The target is the addiction module toxin RelE from Gilliamella: MKIFGKEKIIKFNKKHPEASRHLNSWVRKVELSTWNNPHDIKNNFNNSYDQLGDSKGVFNVKHNNYRVVVQVRYCNGMVLIDGVYTHSEYDKLRLK

The starting design is a 91-residue minibinder: DFFIKEEIDDQLEEVLFKIEDAVENPDKLEEYEEALRRLVELLKEAKNISKEYVEDIIWVMKGRMDKLPEEIRKVGEKYLEEIEEIKKKLQ

This is the structural model for those sequences.
């Protein structure tokens, strides 16, 4: 898959240096992956991926410490990172 | 062509980085617009790009634009219109 929106990872890693190894490892794994549907993502990531909508989903990285919200376009194998959050930041986002 | 597609993908990522810079610092708005102009130039220069690939670029840009401050979003939409016109000329 080709990842767009890596600026979100870089900004998060500056604020949370302890996340850098785990999020950079996630990036490499996604770049080596090929997905045709959400089921492929769940299989590759041991069900640490939840579909949220049409093209939108969330990864749990380092168990539940970090959440990576993405949009996936299976045509041409593209992933757009919408945001990277701690667990607590993501919970606040969901509560509005 | 691999080089053109890779160069366009890299320029699209540069646009996304410049968006983040412009959100943090309004003085960076000009650099963001220049990155968009370069993206449009690459698309105009590209040969044998598919309509589907241009639709994927539009998808990425639209996916970022929805939640931006109005000033930054309006600049991006101006160049999205140019990219939509490029798409219409493809088969």
């Amino acid at each position: 898959m080709k990842i767009f929106g890596k600026e979100k990872i870089i900004k998060f890693n500056k604020k949370h240096p302890e996340a850098s190894r785990h999020l950079n490892s996630w990036v490499r794994k996604v770049e080596l992956s090929t997905w045709n549907n959400p089921h492929d993502i769940k299989n590759n990531f041991n069900n640490s991926y939840d579909q949220l909508g049409d093209s939108k989903g969330v990864f749990n990285v380092k168990h539940n410490n970090y959440r990576v919200v993405v949009q996936v376009r299976y045509c041409n194998g593209m992933v757009l990172i919408d945001g990277v959050y701690t667990h607590s930041e993501y919970d606040k986002l969901r509560l509005k | 062509d691999f080089f053109i597609k890779e160069e366009i993908d890299d320029q699209l990522e540069e646009v996304l980085f410049k968006i983040e810079d412009a959100v943090e610092n309004p003085d960076k708005l000009e650099e963001y617009e220049e990155a968009l102009r370069r993206l449009v130039e690459l698309l105009k220069e590209a040969k044998n790009i598919s309509k589907e690939y241009v639709e994927d670029i539009i998808w990425v840009m639209k996916g970022r634009m929805d939640k931006l401050p109005e000033e930054i979003r309006k600049v991006g939409e101006k160049y999205l219109e140019e990219i939509e016109e490029i798409k219409k000329k493809l088969q």

The binder meets the target with two helices. Helix 1 lies across the target's K2 and F4 and continues to a helical stretch carrying E7, K8, I10 and K11. Helix 3 rests on the target's strands, around Q71, R73, M78 and L80.

All structures and outcomes here are model predictions, so experiments might tell a different story. Mutations are always in the binder, and each mutant is compared with the baseline, the best design so far.

Problem: The mutant with E20->N and E55->D should bind better than the starting design. Agree or disagree?

Solution: Agree, it is predicted to bind better. E20 forms salt bridges with the target's K8 and K11 but sits near its like-charged E7. Neutral N20 gives up both the attraction and the repulsion, and simply rests against E7. Position 55 only grazes the target's R73, before and after. The contacts don't reveal which mutation helps, and both enter the baseline.

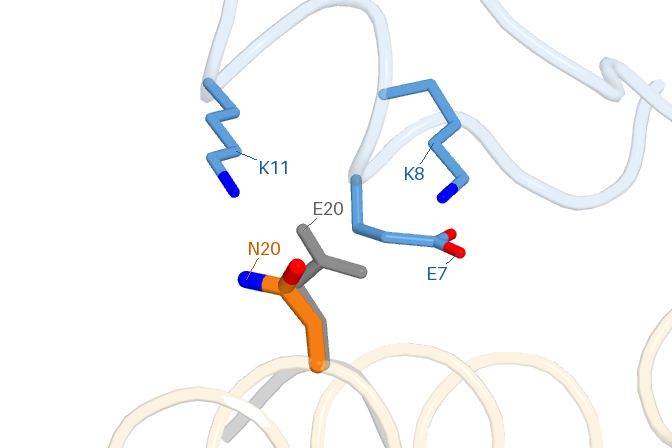
E20->N beside the target's E7, K8 and K11, with the old side chain gray, the new one orange and target residues blue. Here and below, any dashes link polar atoms that lie close in one sampled model; some don't hold up in repeat predictions, and the text doesn't count them.

Problem: Is binding impaired by D56->V and R64->E?

Solution: Yes, predicted binding is severely impaired, and the model cannot place the binder reliably. In the baseline, D56 pairs with the target's R73 and hydrogen bonds to its N76, neither of which a valine side chain can do. R64 pairs with the target's E7, which glutamate would likely repel. Either change could be responsible, and neither is kept.

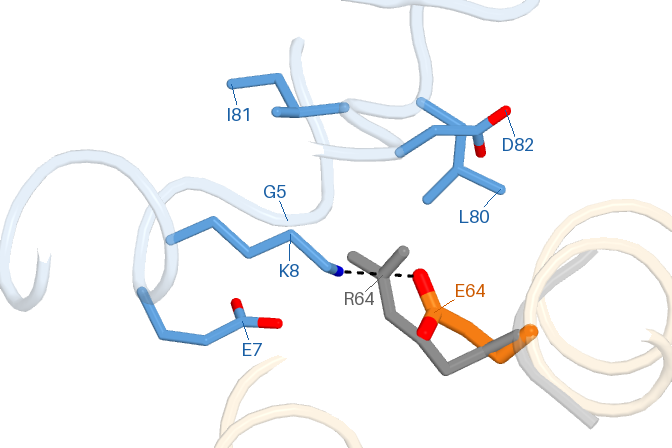
R64->E near the target's E7, K8, I81 and D82.

Problem: What does E13->Q do to target engagement?

Solution: It probably strengthens it. On helix 1, E13 hydrogen bonds to the target's backbone at G5 and K6, but holds a negative charge close to its E7. Glutamine keeps the backbone bonds and adds one to E7, though it no longer packs against the target's F4. Turning a repulsion into a hydrogen bond plausibly explains the gain. Q13 joins the baseline.

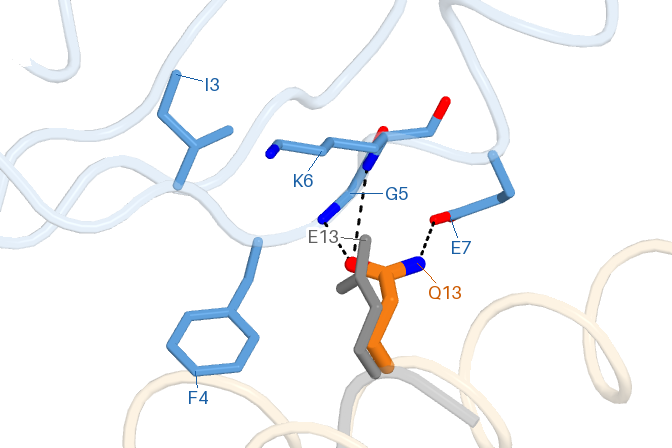
E13->Q with the target's F4, G5, K6 and E7.

Problem: Weaker or stronger: the binder with D9->Y, K67->M and I86->V?

Solution: Neither, as modelled. Y9 still lies against the target's K2 and F4 but loses the salt bridge to K2. M67 removes a positive charge near the target's K56 and touches its D82, while position 86 stays off the interface. Gains and losses may cancel, and the baseline stands.

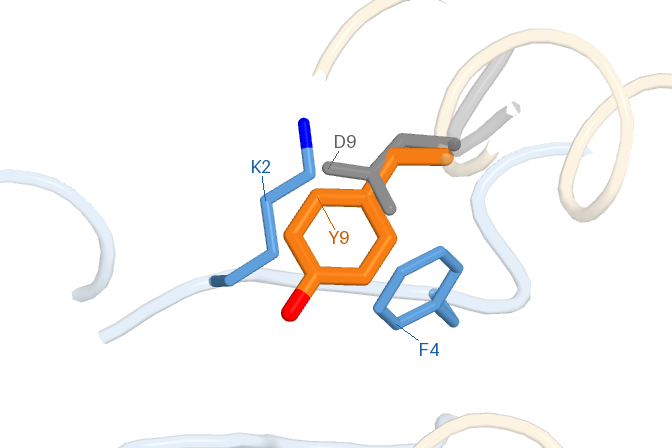
D9->Y next to the target's K2 and F4.

Problem: True or false: the mutant with L16->V and D56->Y would outperform the baseline.

Solution: False, it is expected to do far worse, with no trustworthy binding pose. Valine may be too short to reach the target's F4 as L16 does, and tyrosine puts a bulky ring where D56 bonds to the target's R73 and N76. Without a reliable structure, both explanations are guesses.

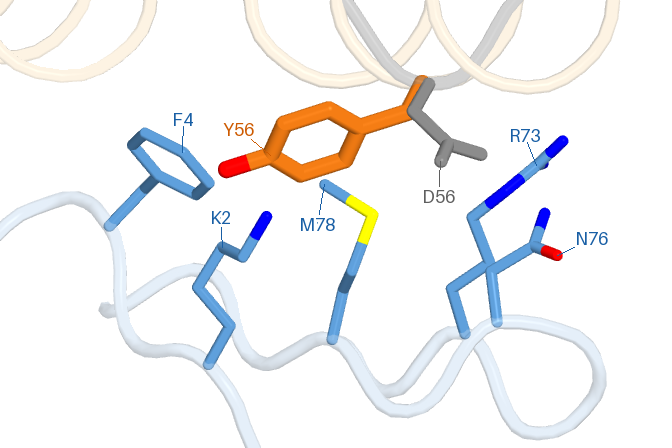
D56->Y, laid onto the baseline's pose, with the target's R73, N76 and M78.

Problem: L12->G with K67->N makes a better binder. Agree or disagree?

Solution: Disagree; predicted binding is worse. L12 packs against the target's F4, which glycine hardly reaches, and glycine also tends to destabilize helices. N67 drops the repulsion with the target's K56 but finds no partner. The missing leucine is the likelier cause, though it isn't tested alone.

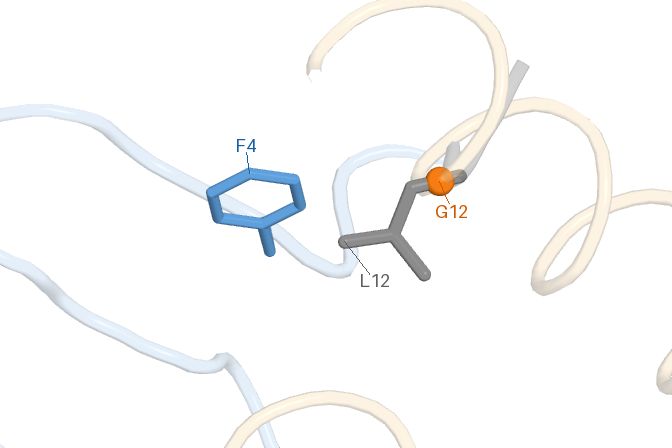
L12->G beside the target's F4.

Problem: Does E81->A impair binding?

Solution: No, the model says it is preserved. This position on the binder's helix 4 makes no lasting contact with the target as either residue, so there is little to gain or lose. The baseline keeps E81.

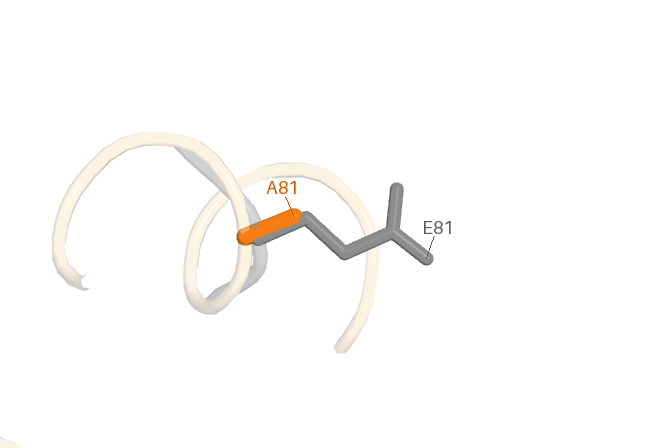
E81->A, with no target residue close enough to draw.

Problem: Predict the consequence of E52->K and R64->Y for target engagement.

Solution: Probably much weaker engagement. R64 forms salt bridges with the target's E7 and D82 and hydrogen bonds to its I81 backbone. Y64 manages a hydrogen bond to E7 and some packing, but loses both salt bridges and the backbone bond. K52 touches the target's C75 while bringing a positive charge near its R73. Both changes look electrostatically costly.

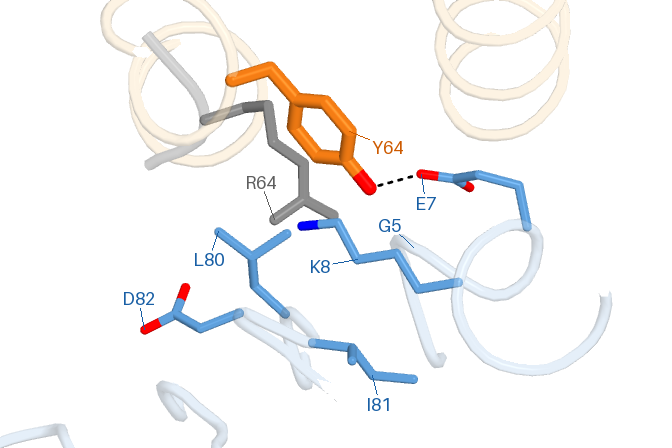
R64->Y among the target's E7, K8, L80, I81 and D82.

Problem: Is the binder weaker or stronger with E24->D and W59->Y?

Solution: Weaker, in the prediction. The shorter D24 loses the salt bridge that E24 makes with the target's K11. W59 spreads over the target's Q71, V72, R73, M78 and L80; the smaller tyrosine gains a hydrogen bond to Q71 but lets go of V72 and M78. Reach seems to matter at one or both positions.

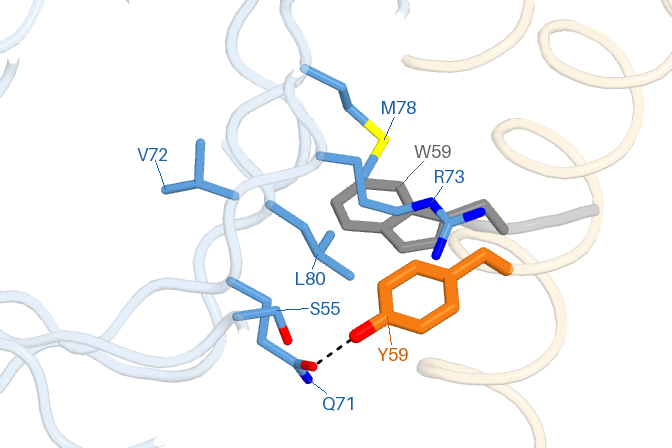
W59->Y against the target's Q71, V72, R73, M78 and L80.

Problem: True or false: D56->N with E71->K would beat the baseline.

Solution: False, the two are predicted to roughly tie. N56 replaces the salt bridge to the target's R73 with a hydrogen bond and keeps the contacts with its N76 and M78. The binder's position 71 is away from the interface. This suggests that shape and hydrogen bonding matter more than charge at position 56. The baseline is unchanged.

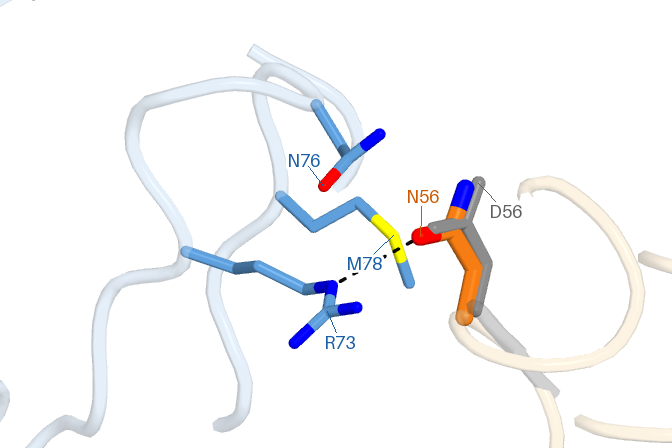
D56->N with the target's R73, N76 and M78.

Problem: The mutant with Q13->R and F17->M is the better binder. Agree or disagree?

Solution: Disagree; its computed binding is worse. Arginine might seem a natural partner for the target's E7, but R13 instead bonds to the target's I3 backbone and lies on its F4, abandoning Q13's hydrogen bonds. M17 only brushes the target's E7, whereas F17 packs against both E7 and I10. Either loss could account for the decline.

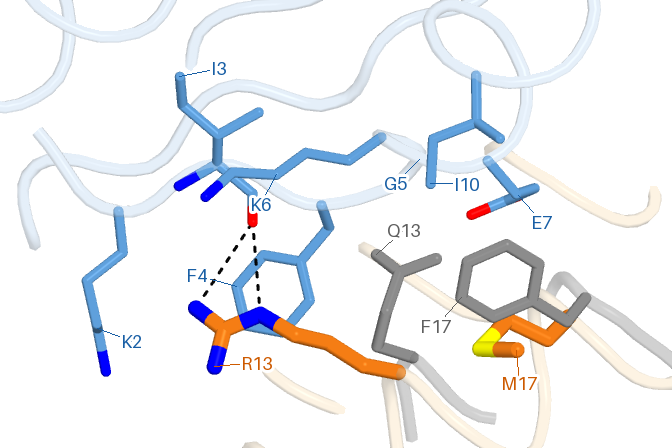
Q13->R and F17->M near the target's I3, F4, G5, K6, E7 and I10.

Problem: Is binding impaired by Q13->L?

Solution: Yes, the predicted loss is large. Leucine touches the target's E7 but cannot make glutamine's hydrogen bonds to G5, K6 and E7. The binder's D9 and L16 also stop packing against the target's F4. Since this mutation comes alone, it is good evidence that a polar group here helps seat helix 1.

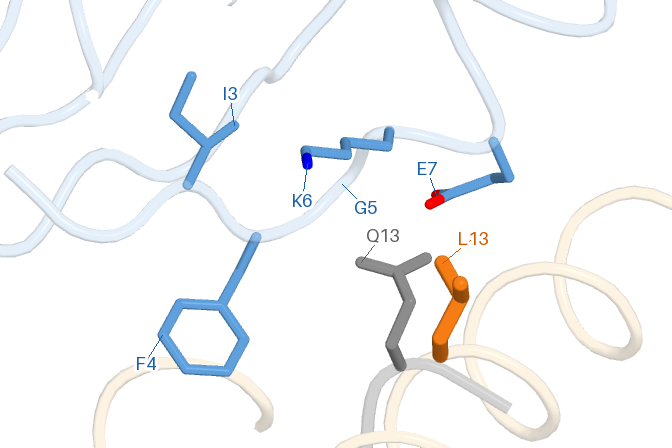
Q13->L beside the target's G5, K6 and E7.

Problem: What happens to engagement with D9->L, F17->W and V60->L?

Solution: It probably becomes much weaker. L9 keeps the target's F4 but loses its K2. W17 touches the same residues as F17, and L60 reaches beyond the target's F4 to M78 and L80. Meanwhile, the binder's R64 loses its hold on the target's L80 and D82. The larger side chains may crowd the interface, but the contacts don't identify a culprit.

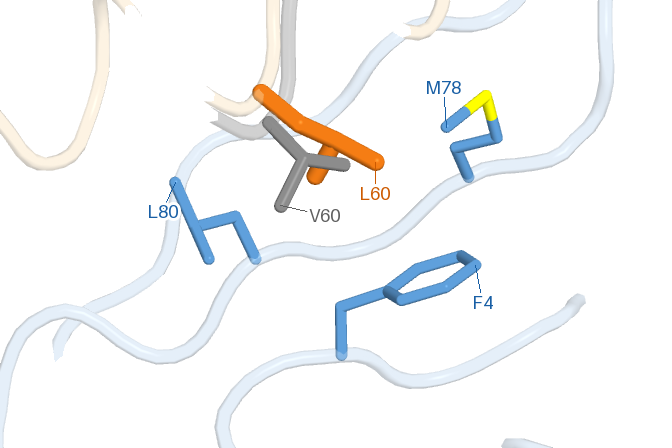
V60->L facing the target's F4, M78 and L80.

Problem: Weaker or stronger: the binder with N20->D, W59->E and K67->E?

Solution: Much weaker, by prediction. E59 merely grazes the target's R73, giving up tryptophan's broad packing. D20 loses the hydrogen bond N20 makes to the target's K8, and E67 forms no steady pair with its K56. Losing the large ring is the leading suspect, though the three mutations can't be separated.

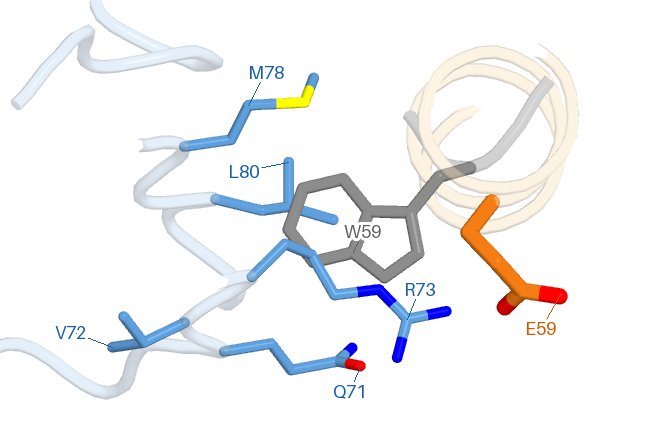
W59->E over the target's Q71, V72, R73, M78 and L80.

Problem: True or false: E52->I, G63->I and R64->K together would outperform the baseline.

Solution: False, they are expected to underperform. I52 picks up the target's C75, and I63 touches its L80 but loses G63's backbone hydrogen bond to its Q71. K64 retains most of arginine's contacts, except the salt bridge to the target's D82. The added hydrophobic contacts apparently don't repay the lost polar ones.

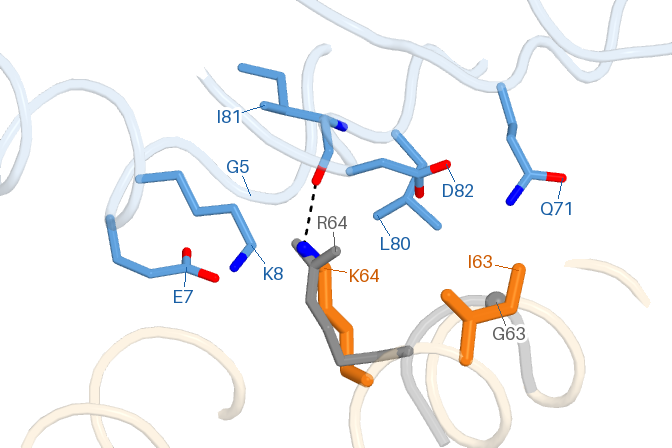
R64->K and G63->I with the target's E7, Q71, L80, I81 and D82.

Problem: D55->N with R64->N improves on the baseline. Agree or disagree?

Solution: Disagree; modelled binding is worse. Position 55 remains at the fringe of the target's R73. Short, neutral N64 only skims the target's K8 and D82, losing arginine's salt bridges and backbone bond, which makes it the more likely cause.

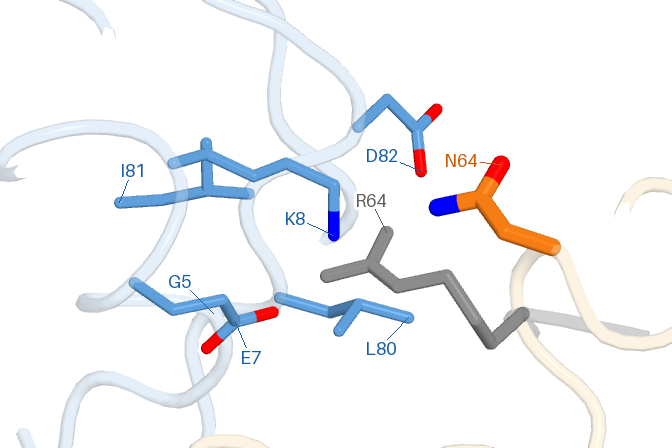
R64->N near the target's E7, K8, I81 and D82.

Problem: Do F17->D and R64->M impair binding?

Solution: Yes, severely, according to the model. D17 exchanges a ring packed on the target's E7 and I10 for a negative charge beside E7. M64 is long enough to touch the target's L80 but makes none of arginine's polar contacts. The target's E7 thus loses a partner and gains a repelling neighbor, which may explain the large drop.

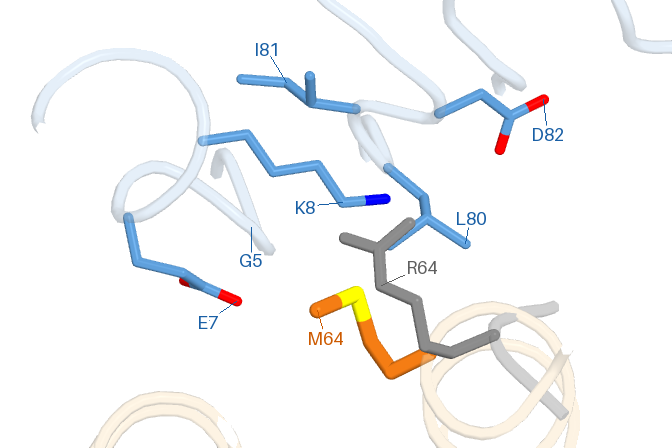
R64->M with the target's E7, L80, I81 and D82.

Problem: Predict the effect of W59->F and R64->Y on target engagement.

Solution: Probably weaker engagement. Like tyrosine before it, F59 covers the target's Q71, R73 and L80 but misses V72 and M78. Y64 again hydrogen bonds to the target's E7 without replacing arginine's salt bridges. Both rings appear to be only partial substitutes.

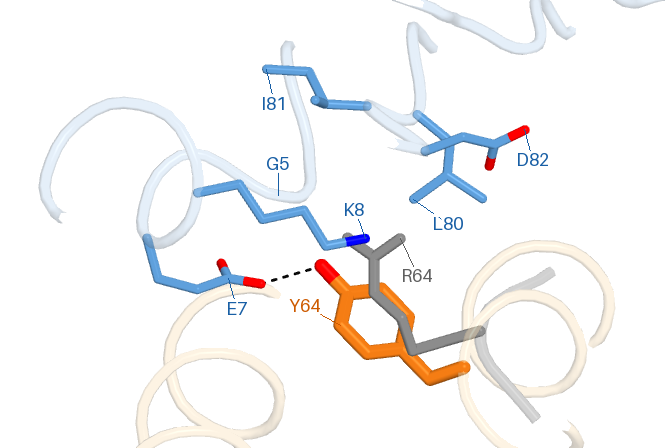
R64->Y beside the target's E7, K8, L80 and D82.

Problem: Weaker or stronger: the binder with D1->S, N20->E and Y53->F?

Solution: Stronger, the model predicts. Restoring E20 brings back salt bridges to the target's K8 and K11, along with the repulsion from its E7. Positions 1 and 53 have no steady target contact before or after. The salt bridges are a tempting explanation, but the earlier mutant that removed them also improved, and neither swap is tested alone. All three mutations enter the baseline.

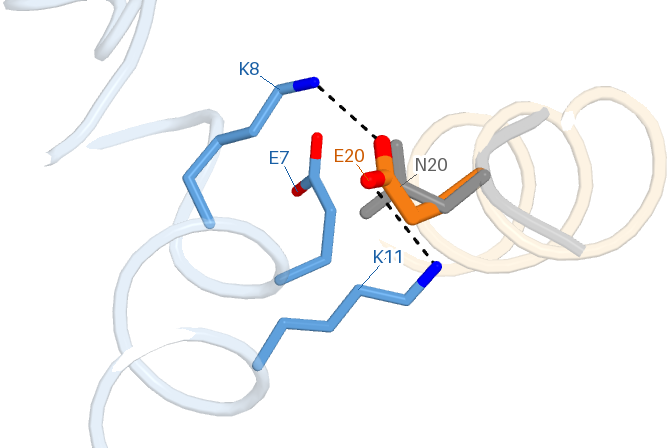
N20->E with the target's E7, K8 and K11.

This last mutant is the best design overall, with a confidently modelled interface and far better predicted binding than the start. Its net mutations are D1->S, E13->Q, Y53->F and E55->D, giving: SFFIKEEIDDQLQEVLFKIEDAVENPDKLEEYEEALRRLVELLKEAKNISKEFVDDIIWVMKGRMDKLPEEIRKVGEKYLEEIEEIKKKLQ

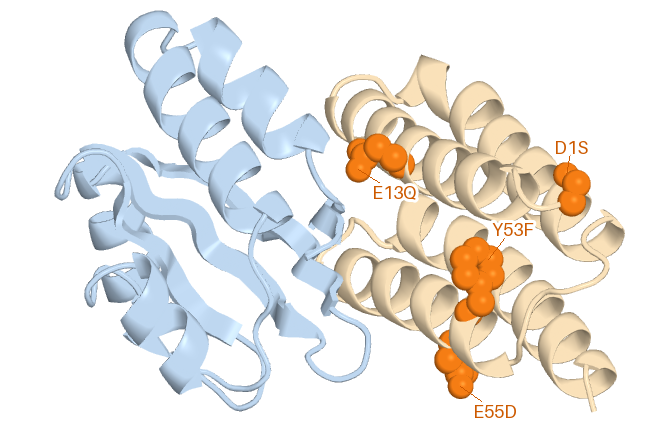
The final complex, with the target pale blue, the binder pale orange and side chains that differ from the start as orange spheres.

So what does this target want? On helix 1, the clearest lesson from the predictions is a neutral hydrogen-bonding glutamine at position 13, facing the target's G5, K6 and E7. They also favor L12 and L16 against the target's F4, F17 against its E7 and I10, and the long, acidic E24 reaching its K11. Position 20 works as glutamate or asparagine.

On helix 3, they favor a small polar residue at 56, aspartate or asparagine, for the target's R73 and N76. They prefer tryptophan's broad ring at 59, and arginine at 64 to link the target's E7, D82 and I81 backbone. Every mutant that replaces W59 or R64 fares worse, though always alongside other mutations.

The predictions argue against leucine at 13, an acid at 13 or 17 beside the target's E7, valine or tyrosine at 56, and shrinking the side chains that cover its F4. Extra bulk at 60 or 63 is suspect too. Across these mutants, trading a well-placed polar contact for more hydrophobic surface never improves predicted binding.